A tryptophan sits on a β-strand of the target, a flavodoxin family protein from Bilophila wadsworthia. That strand and the helices around it form the site for a nanobody binder. Every complex here is a predicted structure, and effects on binding are judged from computed interfaces, not measured.

Target: MINDDFSEDYQRLVSAEAIVWITPVYWHDLAENLKAFLDRLRRCETRRNHFLKGKKSLLVACAGGTGRGAIQCLDRLEDTLGHMDIVAVDRLPIIRFNREYMLPALLGAGRAFAAHIGQTASEEGV

Starting nanobody: QVQLQESGGGLVQAGGSLRLSCTVSGRISDYYITGWFRQAAGKGREFVAAMRSSDGSTYHTDSVKGRFTISKDSAKNTMYLQMNSLKPEDTAVYYCAHLPGSPFFIVINPLDNWGQGTQVTVSS

In silico complex, binder last:
């Protein structure tokens, strides 16, 4: 599935104004298929014009497990994206305990992220 | 690029029903999240309901749970919001949203993500 769709996914990422990364947390690490996708993405960026450099991101980890696993997963995701100079603006763990109150928080984060993207784009144009 | 057109809004008395439609045109990705937001006068835009394309999973905000139902007709590229037992506090402009992506991400592009809105007014 992911290998068949990579070119479309890459074009979506390149043309996007901003990205929200969403990862499940199963084993305190990135899912293997997400890691494979990110490795392929990094290779494409290295061979090409680094189209994703500077792109802003919001990182969300959704755990069936503990909050510690979600934090570790977010840290690894940010590190991997950083190798492509993709910028993490914020990191939001969603776990069983906090799931109910994180929905309002995600909506607030989404609004703040959208405002940040518009503000940064204007400032860069000066 | 995707274009969104809402329809089905109007004036209805409390306790009544409306069905909103959102027709999506253009090239539609295999994976997306689609849904409804609303904005009452003088307030911020608030989440109402969403559906994930891959498995049809739905989510509704607590204030509409049991009254509103999000659904989709894939053959018509149309998403619906069935609104029952309407209350005056449901009065707002309702916007459909379409967020293309993959299982690992969604992308934000203001030109592709929102419709123009449709007014729903519920009189007491």
């Amino acid at each position: 599935m992911i290998n068949d769709d990579f070119s479309e996914d890459y074009q979506r990422l390149v043309s996007a104004e901003a990205i929200v990364w969403i990862t499940p947390v199963y084993w305190h690490d990135l899912a293997e298929n997400l890691k494979a996708f990110l490795d392929r993405l990094r290779r494409c960026e290295t061979r090409r014009n680094h189209f994703l450099k500077g792109k802003k991101s919001l990182l969300v980890a959704c755990a069936g497990g503990t909050g510690r696993g979600a934090i570790q997963c977010l840290d690894r995701l940010e590190d991997t994206l950083g190798h492509m100079d993709i910028v993490a603006v914020d990191r939001l763990p969603i776990i069983r305990f906090n799931r109910e109150y994180m929905l309002p928080a995600l909506l607030g984060a989404g609004r703040a992220f959208a405002a940040h993207i518009g503000q940064t784009a204007s400032e860069e144009g000066v | 690029q995707v274009q969104l057109q809402e329809s089905g809004g109007g004036l209805v008395q409390a306790g009544g029903s409306l069905r909103l439609s959102c027709t999506v045109s253009g090239r539609i990705s295999d994976y997306y999240i689609t849904g409804w937001f609303r904005q009452a006068a003088g307030k911020g835009r608030e989440f109402v309901a969403a559906m994930r394309s891959s498995d049809g999973s739905t989510y509704h905000t607590d204030s509409v749970k049991g009254r509103f139902t999000i659904s989709k007709d894939s053959a018509k590229n149309t998403m619906y919001l069935q609104m029952n037992s309407l209350k005056p506090e449901d009065t707002a402009v309702y916007y459909c949203a379409h967020l293309p992506g993959s299982p690992f991400f969604i992308v934000i592009n203001p030109l592709d993500n929102w419709g123009q809105g449709t007014q729903v007014t519920v009189s007491s």

Numbering is sequential along each chain, not by an antibody scheme. Mutations are always in the binder, and each design is built on the best so far, the incumbent. At the start, the binder's CDR3 loop pairs its backbone with the target strand running from E17 to I22.

In CDR3, G101 grazes target D9 and R12, F105 nestles among target D9, L13, I19, W21 and F37, and V107 rests on target R12, L13 and A16. Would a design with G101->K, F105->L and V107->I bind better or worse than the incumbent?

Prediction: Far worse. No reliable pose emerges. Losing the aromatic ring beside target W21 may hurt, but the mutations cannot be separated.

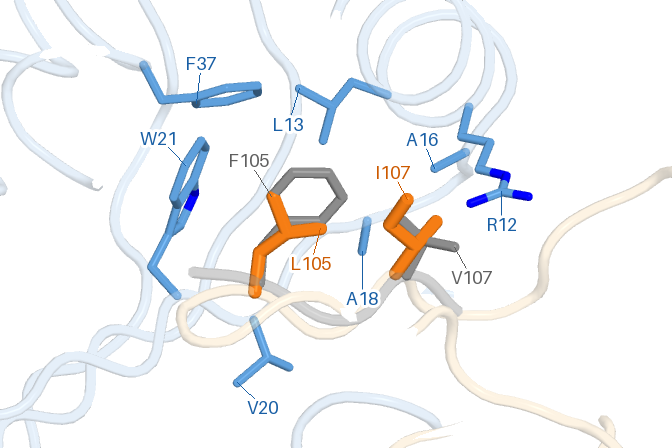
F105->L and V107->I near target R12, L13, W21 and F37, with old side chains gray, new ones orange and target residues blue. Each close-up shows one of several predicted models, with close polar atoms joined by dashes; only those that persist from model to model count as bonds in the text.

CDR3's I108 makes backbone hydrogen bonds with target E17 and A18 and lies against target A18, V20 and F113. Does I108->V, together with F105->L and V107->I, impair binding?

Prediction: Yes, binding is impaired, and the pose is again uncertain. Suspicion falls on the two mutations shared with the previous design.

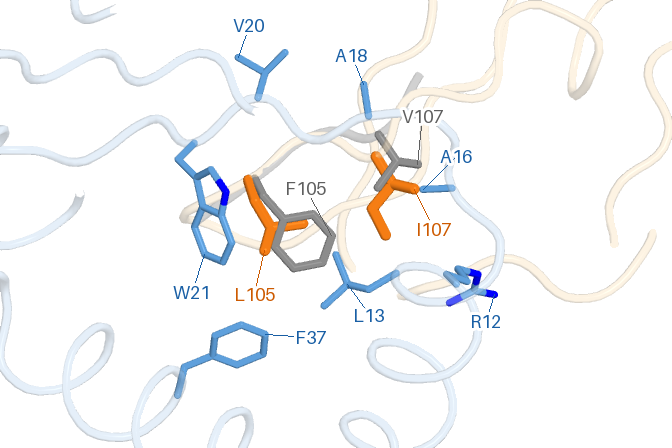
F105->L and V107->I beside target L13, A16, W21 and F37.

S102 in CDR3 only brushes target D9. Where does S102->N stand relative to the incumbent?

Prediction: About level, so the mutation is not kept. N102 hydrogen-bonds to target D9, and in a shifted pose binder R27 forms a salt bridge with target E8. Binder F104 leaves target F37, however, which may cancel those gains.

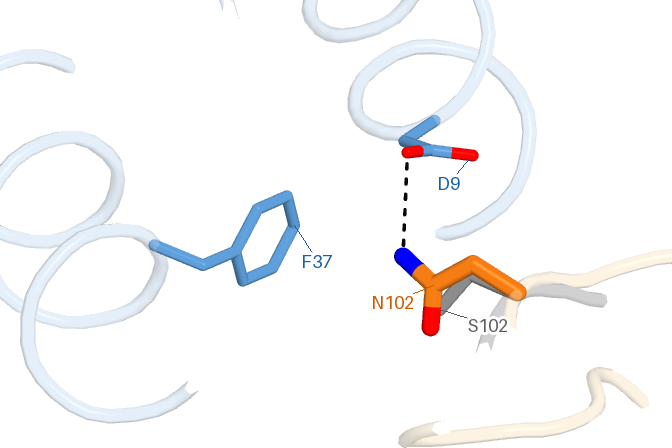
S102->N with target D9 and F37.

CDR3's I106 touches target V20 through both its side chain and a backbone hydrogen bond. Is the interaction likely to be reinforced by I106->L?

Prediction: Yes, likely reinforced, and this becomes the incumbent. The backbone bond stays, while the side chain now meets target I22. Leucine branches farther from the backbone than isoleucine, which may suit this hydrophobic spot.

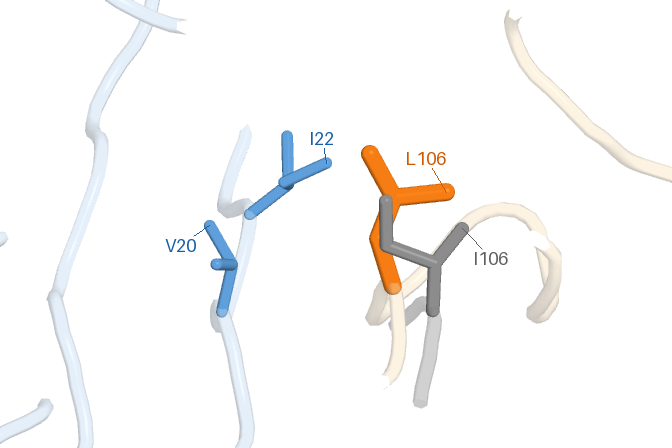
I106->L with target V20 and I22.

S29 in CDR1 skims target R12, while neighboring D30 and CDR3's L111 have no lasting contact. How should S29->A, D30->S and L111->N together rank against the incumbent?

Prediction: Above it, so all three are kept. A29 still only skims target R12, the other two make no steady contact, and binder F104 slips off target F37 as the pose shifts. The contacts do not explain the gain.

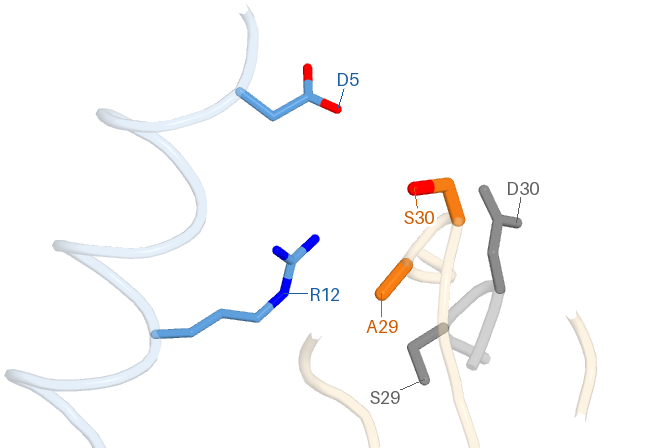
S29->A and D30->S with target D5 and R12.

Binder L106 pairs with the backbone of target V20 and leans on target I22. Would L106->F bind better or worse?

Prediction: Worse. F106 keeps the same partners, but the pose moves. The rigid ring may fit less comfortably than leucine, suggesting that shape matters here as well as hydrophobicity.

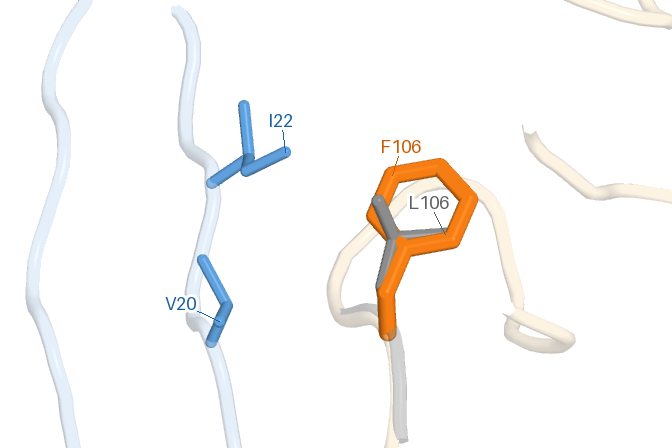
L106->F with target V20 and I22.

CDR3's F104 shares a backbone hydrogen bond with target I22 and lies on target N33 and L34. Does F104->P impair binding?

Prediction: Yes, severely, and no dependable pose is found. Proline lacks a backbone NH and restricts the chain, so it probably disrupts the strand pairing as well as removing the aromatic ring.

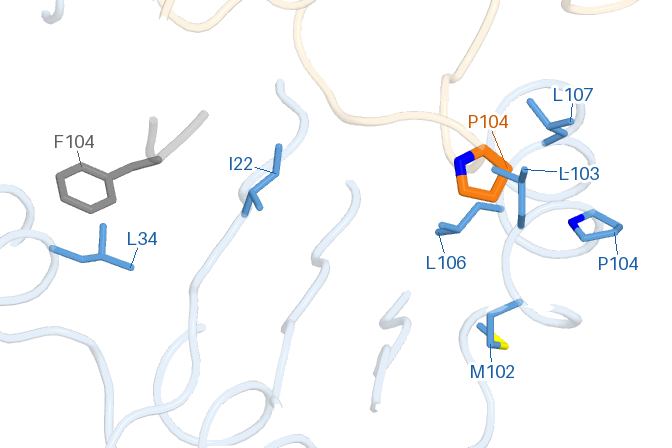
F104->P laid onto the incumbent's pose, with target I22, L34, L103 and L107.

Binder S102 grazes target D9, F104 lies on target N33 and L34, and I108 now touches target A18, V20 and I117. Where does a design with S102->A, F104->S and I108->V stand?

Prediction: Behind the incumbent. The backbone bonds survive and A102 still grazes target D9, but S104 rests only on target L34, and V108 only on target A18. The pose shifts, and binder Y59 loses target L103. Smaller side chains probably leave the site underfilled.

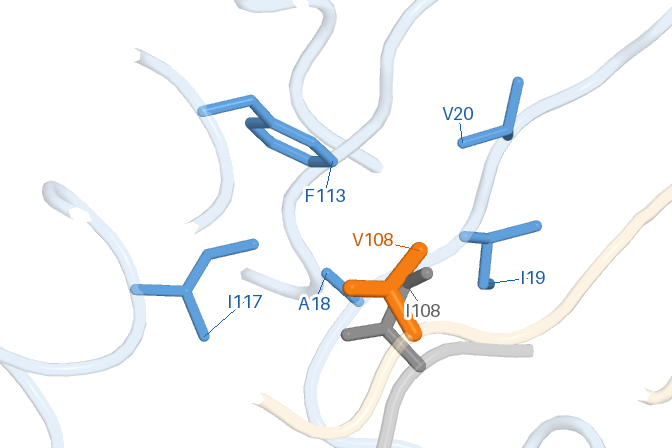
I108->V with target A18, V20, F113 and I117.

Binder F105 contacts target D9, L13, W21 and F37, and V107 contacts target R12, L13 and A16. Nearby N109 touches target A16 and hydrogen-bonds to the backbone of target E17. Are F105->G, V107->F and N109->I likely to reinforce the interaction?

Prediction: No, they likely undermine it badly, leaving no credible pose. Glycine would vacate the aromatic pocket, phenylalanine may crowd position 107, and isoleucine's side chain cannot hydrogen-bond. Any of these could be responsible.

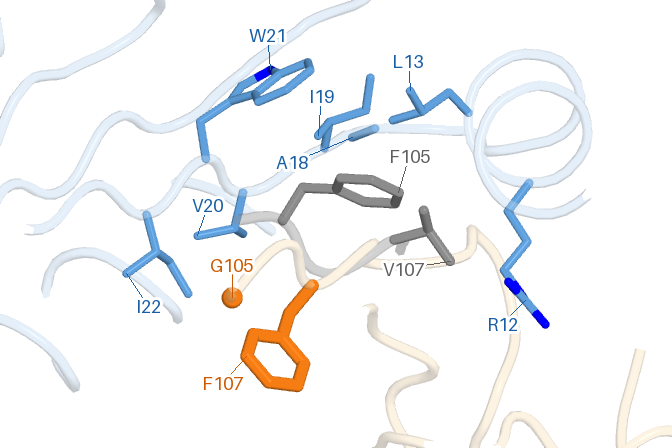
F105->G and V107->F laid onto the incumbent's pose, with target R12, L13 and W21.

Binder A29 brushes target R12, I108 meets target A18, V20 and I117, and P110 rests on target E17. How should A29->K, I108->T and P110->N together be ranked?

Prediction: Far below the incumbent, with no trustworthy pose. Threonine brings a hydroxyl to a hydrophobic patch, losing proline may loosen CDR3, and lysine could repel target R12. None is tested alone.

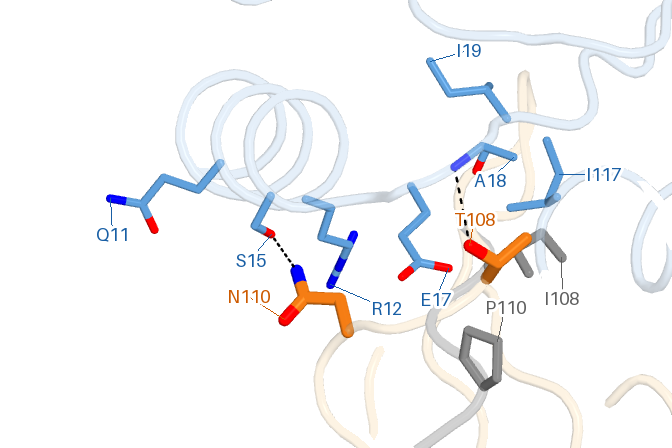
I108->T and P110->N with target E17, A18 and I117.

T34 in CDR1, R52 in CDR2 and D112 in CDR3 all lack steady target contacts. Would a design with T34->S, R52->E and D112->E bind better or worse?

Prediction: Better, and it becomes the incumbent. E52 rests on target L103, S34 grazes target L107, and E112 has no steady partner. The pose shifts, bringing binder I33 onto target L103, L106 and L107, while binder Y59 loses target L103 and binder V107 loses target L13. The new hydrophobic packing plausibly explains the gain, though no single mutation can be credited.

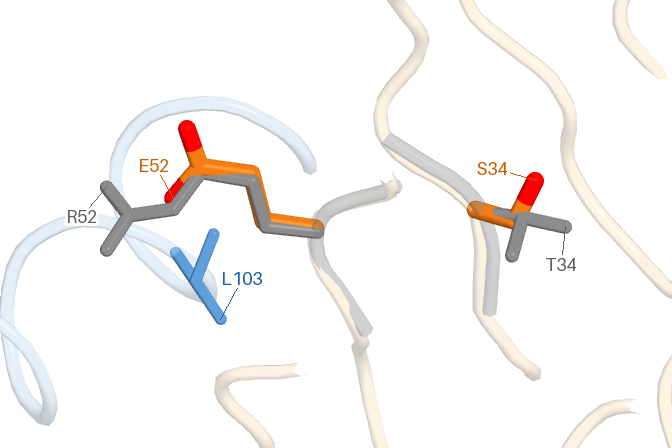
R52->E and T34->S near target L103, with the old binder laid onto the new pose.

CDR2's Y59 now covers target E100 and P104, F105 holds its pocket by target W21, and I108 meets target A18, V20, G110 and A114. Do Y59->K, F105->Q and I108->L impair binding?

Prediction: Yes, greatly. K59 has no lasting contact, Q105 loses target D9, and L108 trades target G110 and A114 for F113. In the shifted pose binder F104 gains target P24, but binder I33 leaves the three target leucines. That loss and a polar amide in the aromatic pocket are plausible costs.

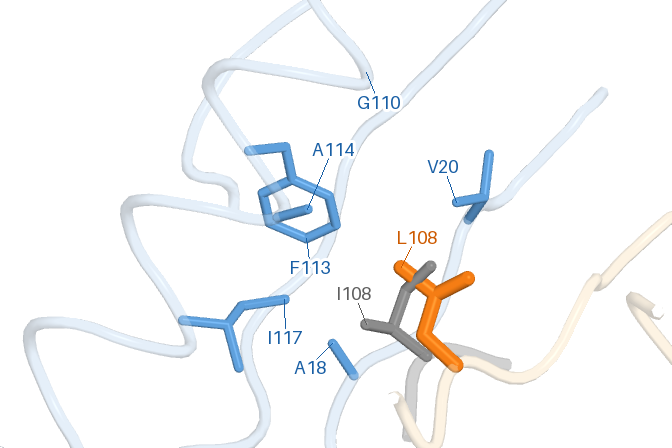
I108->L with target A18, V20, G110, F113 and A114.

CDR2's D55 forms a salt bridge with target R99, while binder F105 and I108 sit as just described. Where does a design with D55->E, F105->V and I108->L stand?

Prediction: Far behind the incumbent. E55 loses the bridge despite keeping its charge, V105 reaches only target W21, and L108 swaps target A114 for F113. Binder W114 also loses target A114. New contacts, binder F37 with target G108 and binder Y59 with target Y101, apparently cannot make up for a lost bridge and an emptier pocket.

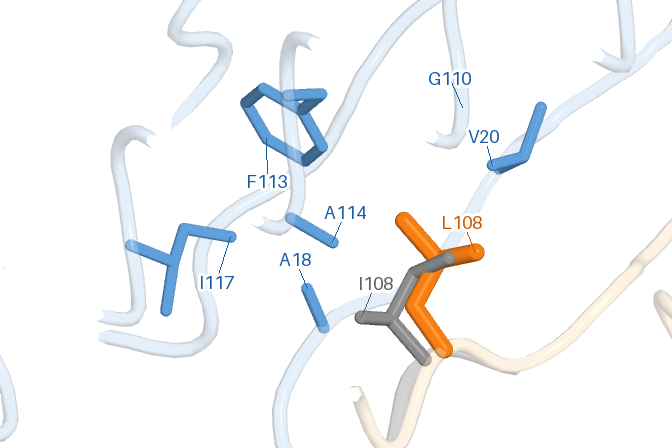
I108->L among target A18, V20, G110 and F113.

Binder A29 now rests on target R12, CDR3's L99 on target L107, and I108 on target A18, V20, G110 and A114. Are A29->L, L99->F and I108->L likely to reinforce the interaction?

Prediction: No, they likely weaken it sharply. L29 adds target E8 and binder F47 gains target L107, but F99 loses steady contact and binder I33 leaves the target leucines. L108 again gives up target G110 and A114 for F113. Leucine at 108 recurs in poor designs, though always with other mutations.

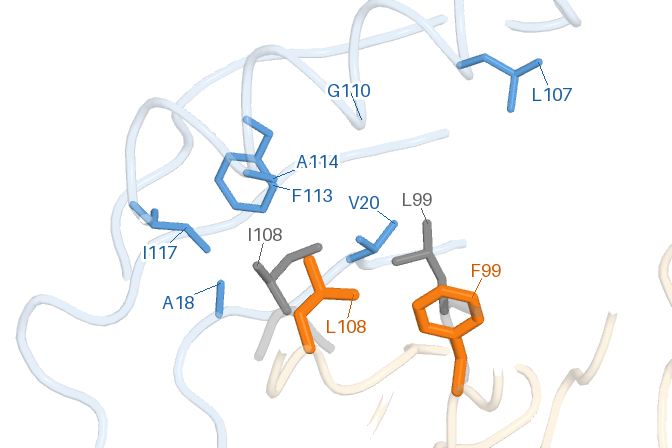
I108->L and L99->F with target V20, L107, F113 and A114.

Binder I108 bonds to the backbone of target E17 and A18 while filling the space between target V20 and A114. How should I108->R alone be ranked?

Prediction: Far below the incumbent, with no convincing pose. A long, charged side chain probably cannot be accommodated in this hydrophobic space.

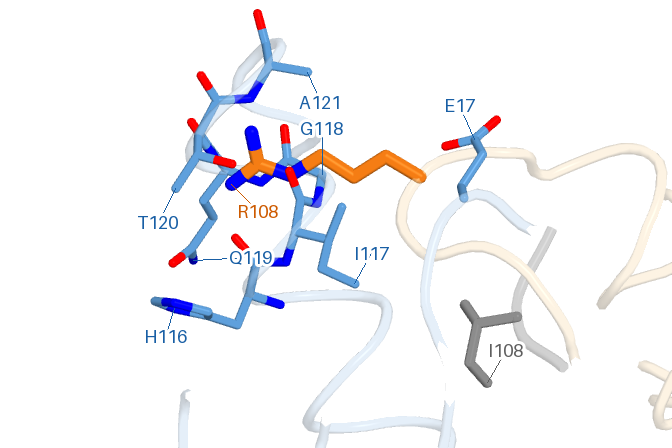
I108->R laid onto the incumbent's pose, with target E17, H116 and I117.

The best design carries S29->A, D30->S, T34->S, R52->E, I106->L, L111->N and D112->E. It is predicted to bind far better than the start, with a confidently modelled interface.

Final nanobody: QVQLQESGGGLVQAGGSLRLSCTVSGRIASYYISGWFRQAAGKGREFVAAMESSDGSTYHTDSVKGRFTISKDSAKNTMYLQMNSLKPEDTAVYYCAHLPGSPFFLVINPNENWGQGTQVTVSS

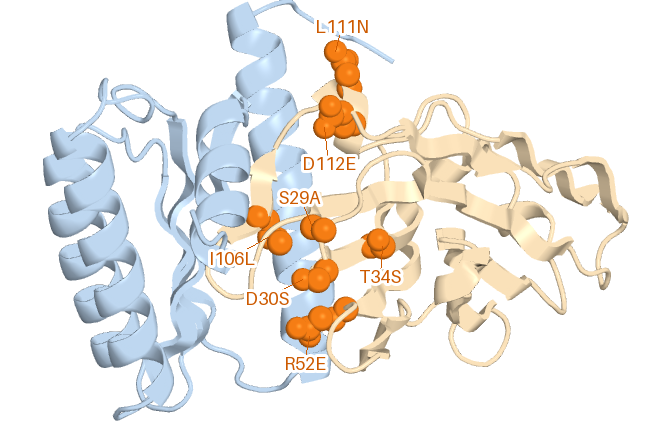
The final complex, target pale blue and binder pale orange, with side chains that differ from the start as orange spheres.

For this target, the predictions favor a CDR3 whose positions 104, 106 and 108 pair with the backbone of the target strand. They favor phenylalanine at 104 against target L34, leucine at 106 against target I22, and isoleucine at 108 between target V20 and A114. Phenylalanine at 105, beside target W21, and compact valine at 107 also look worth keeping, although neither is changed alone.

Outside that stretch, the best model sets binder I33 and L99 on the target's leucine-rich helix and binder Y59 on target P104, with salt bridges from binder D55 to target R99 and binder R27 to target E8. The predictions argue most directly against proline at 104, phenylalanine at 106 and arginine at 108, and more tentatively against smaller or polar side chains at 104, 105 and 108.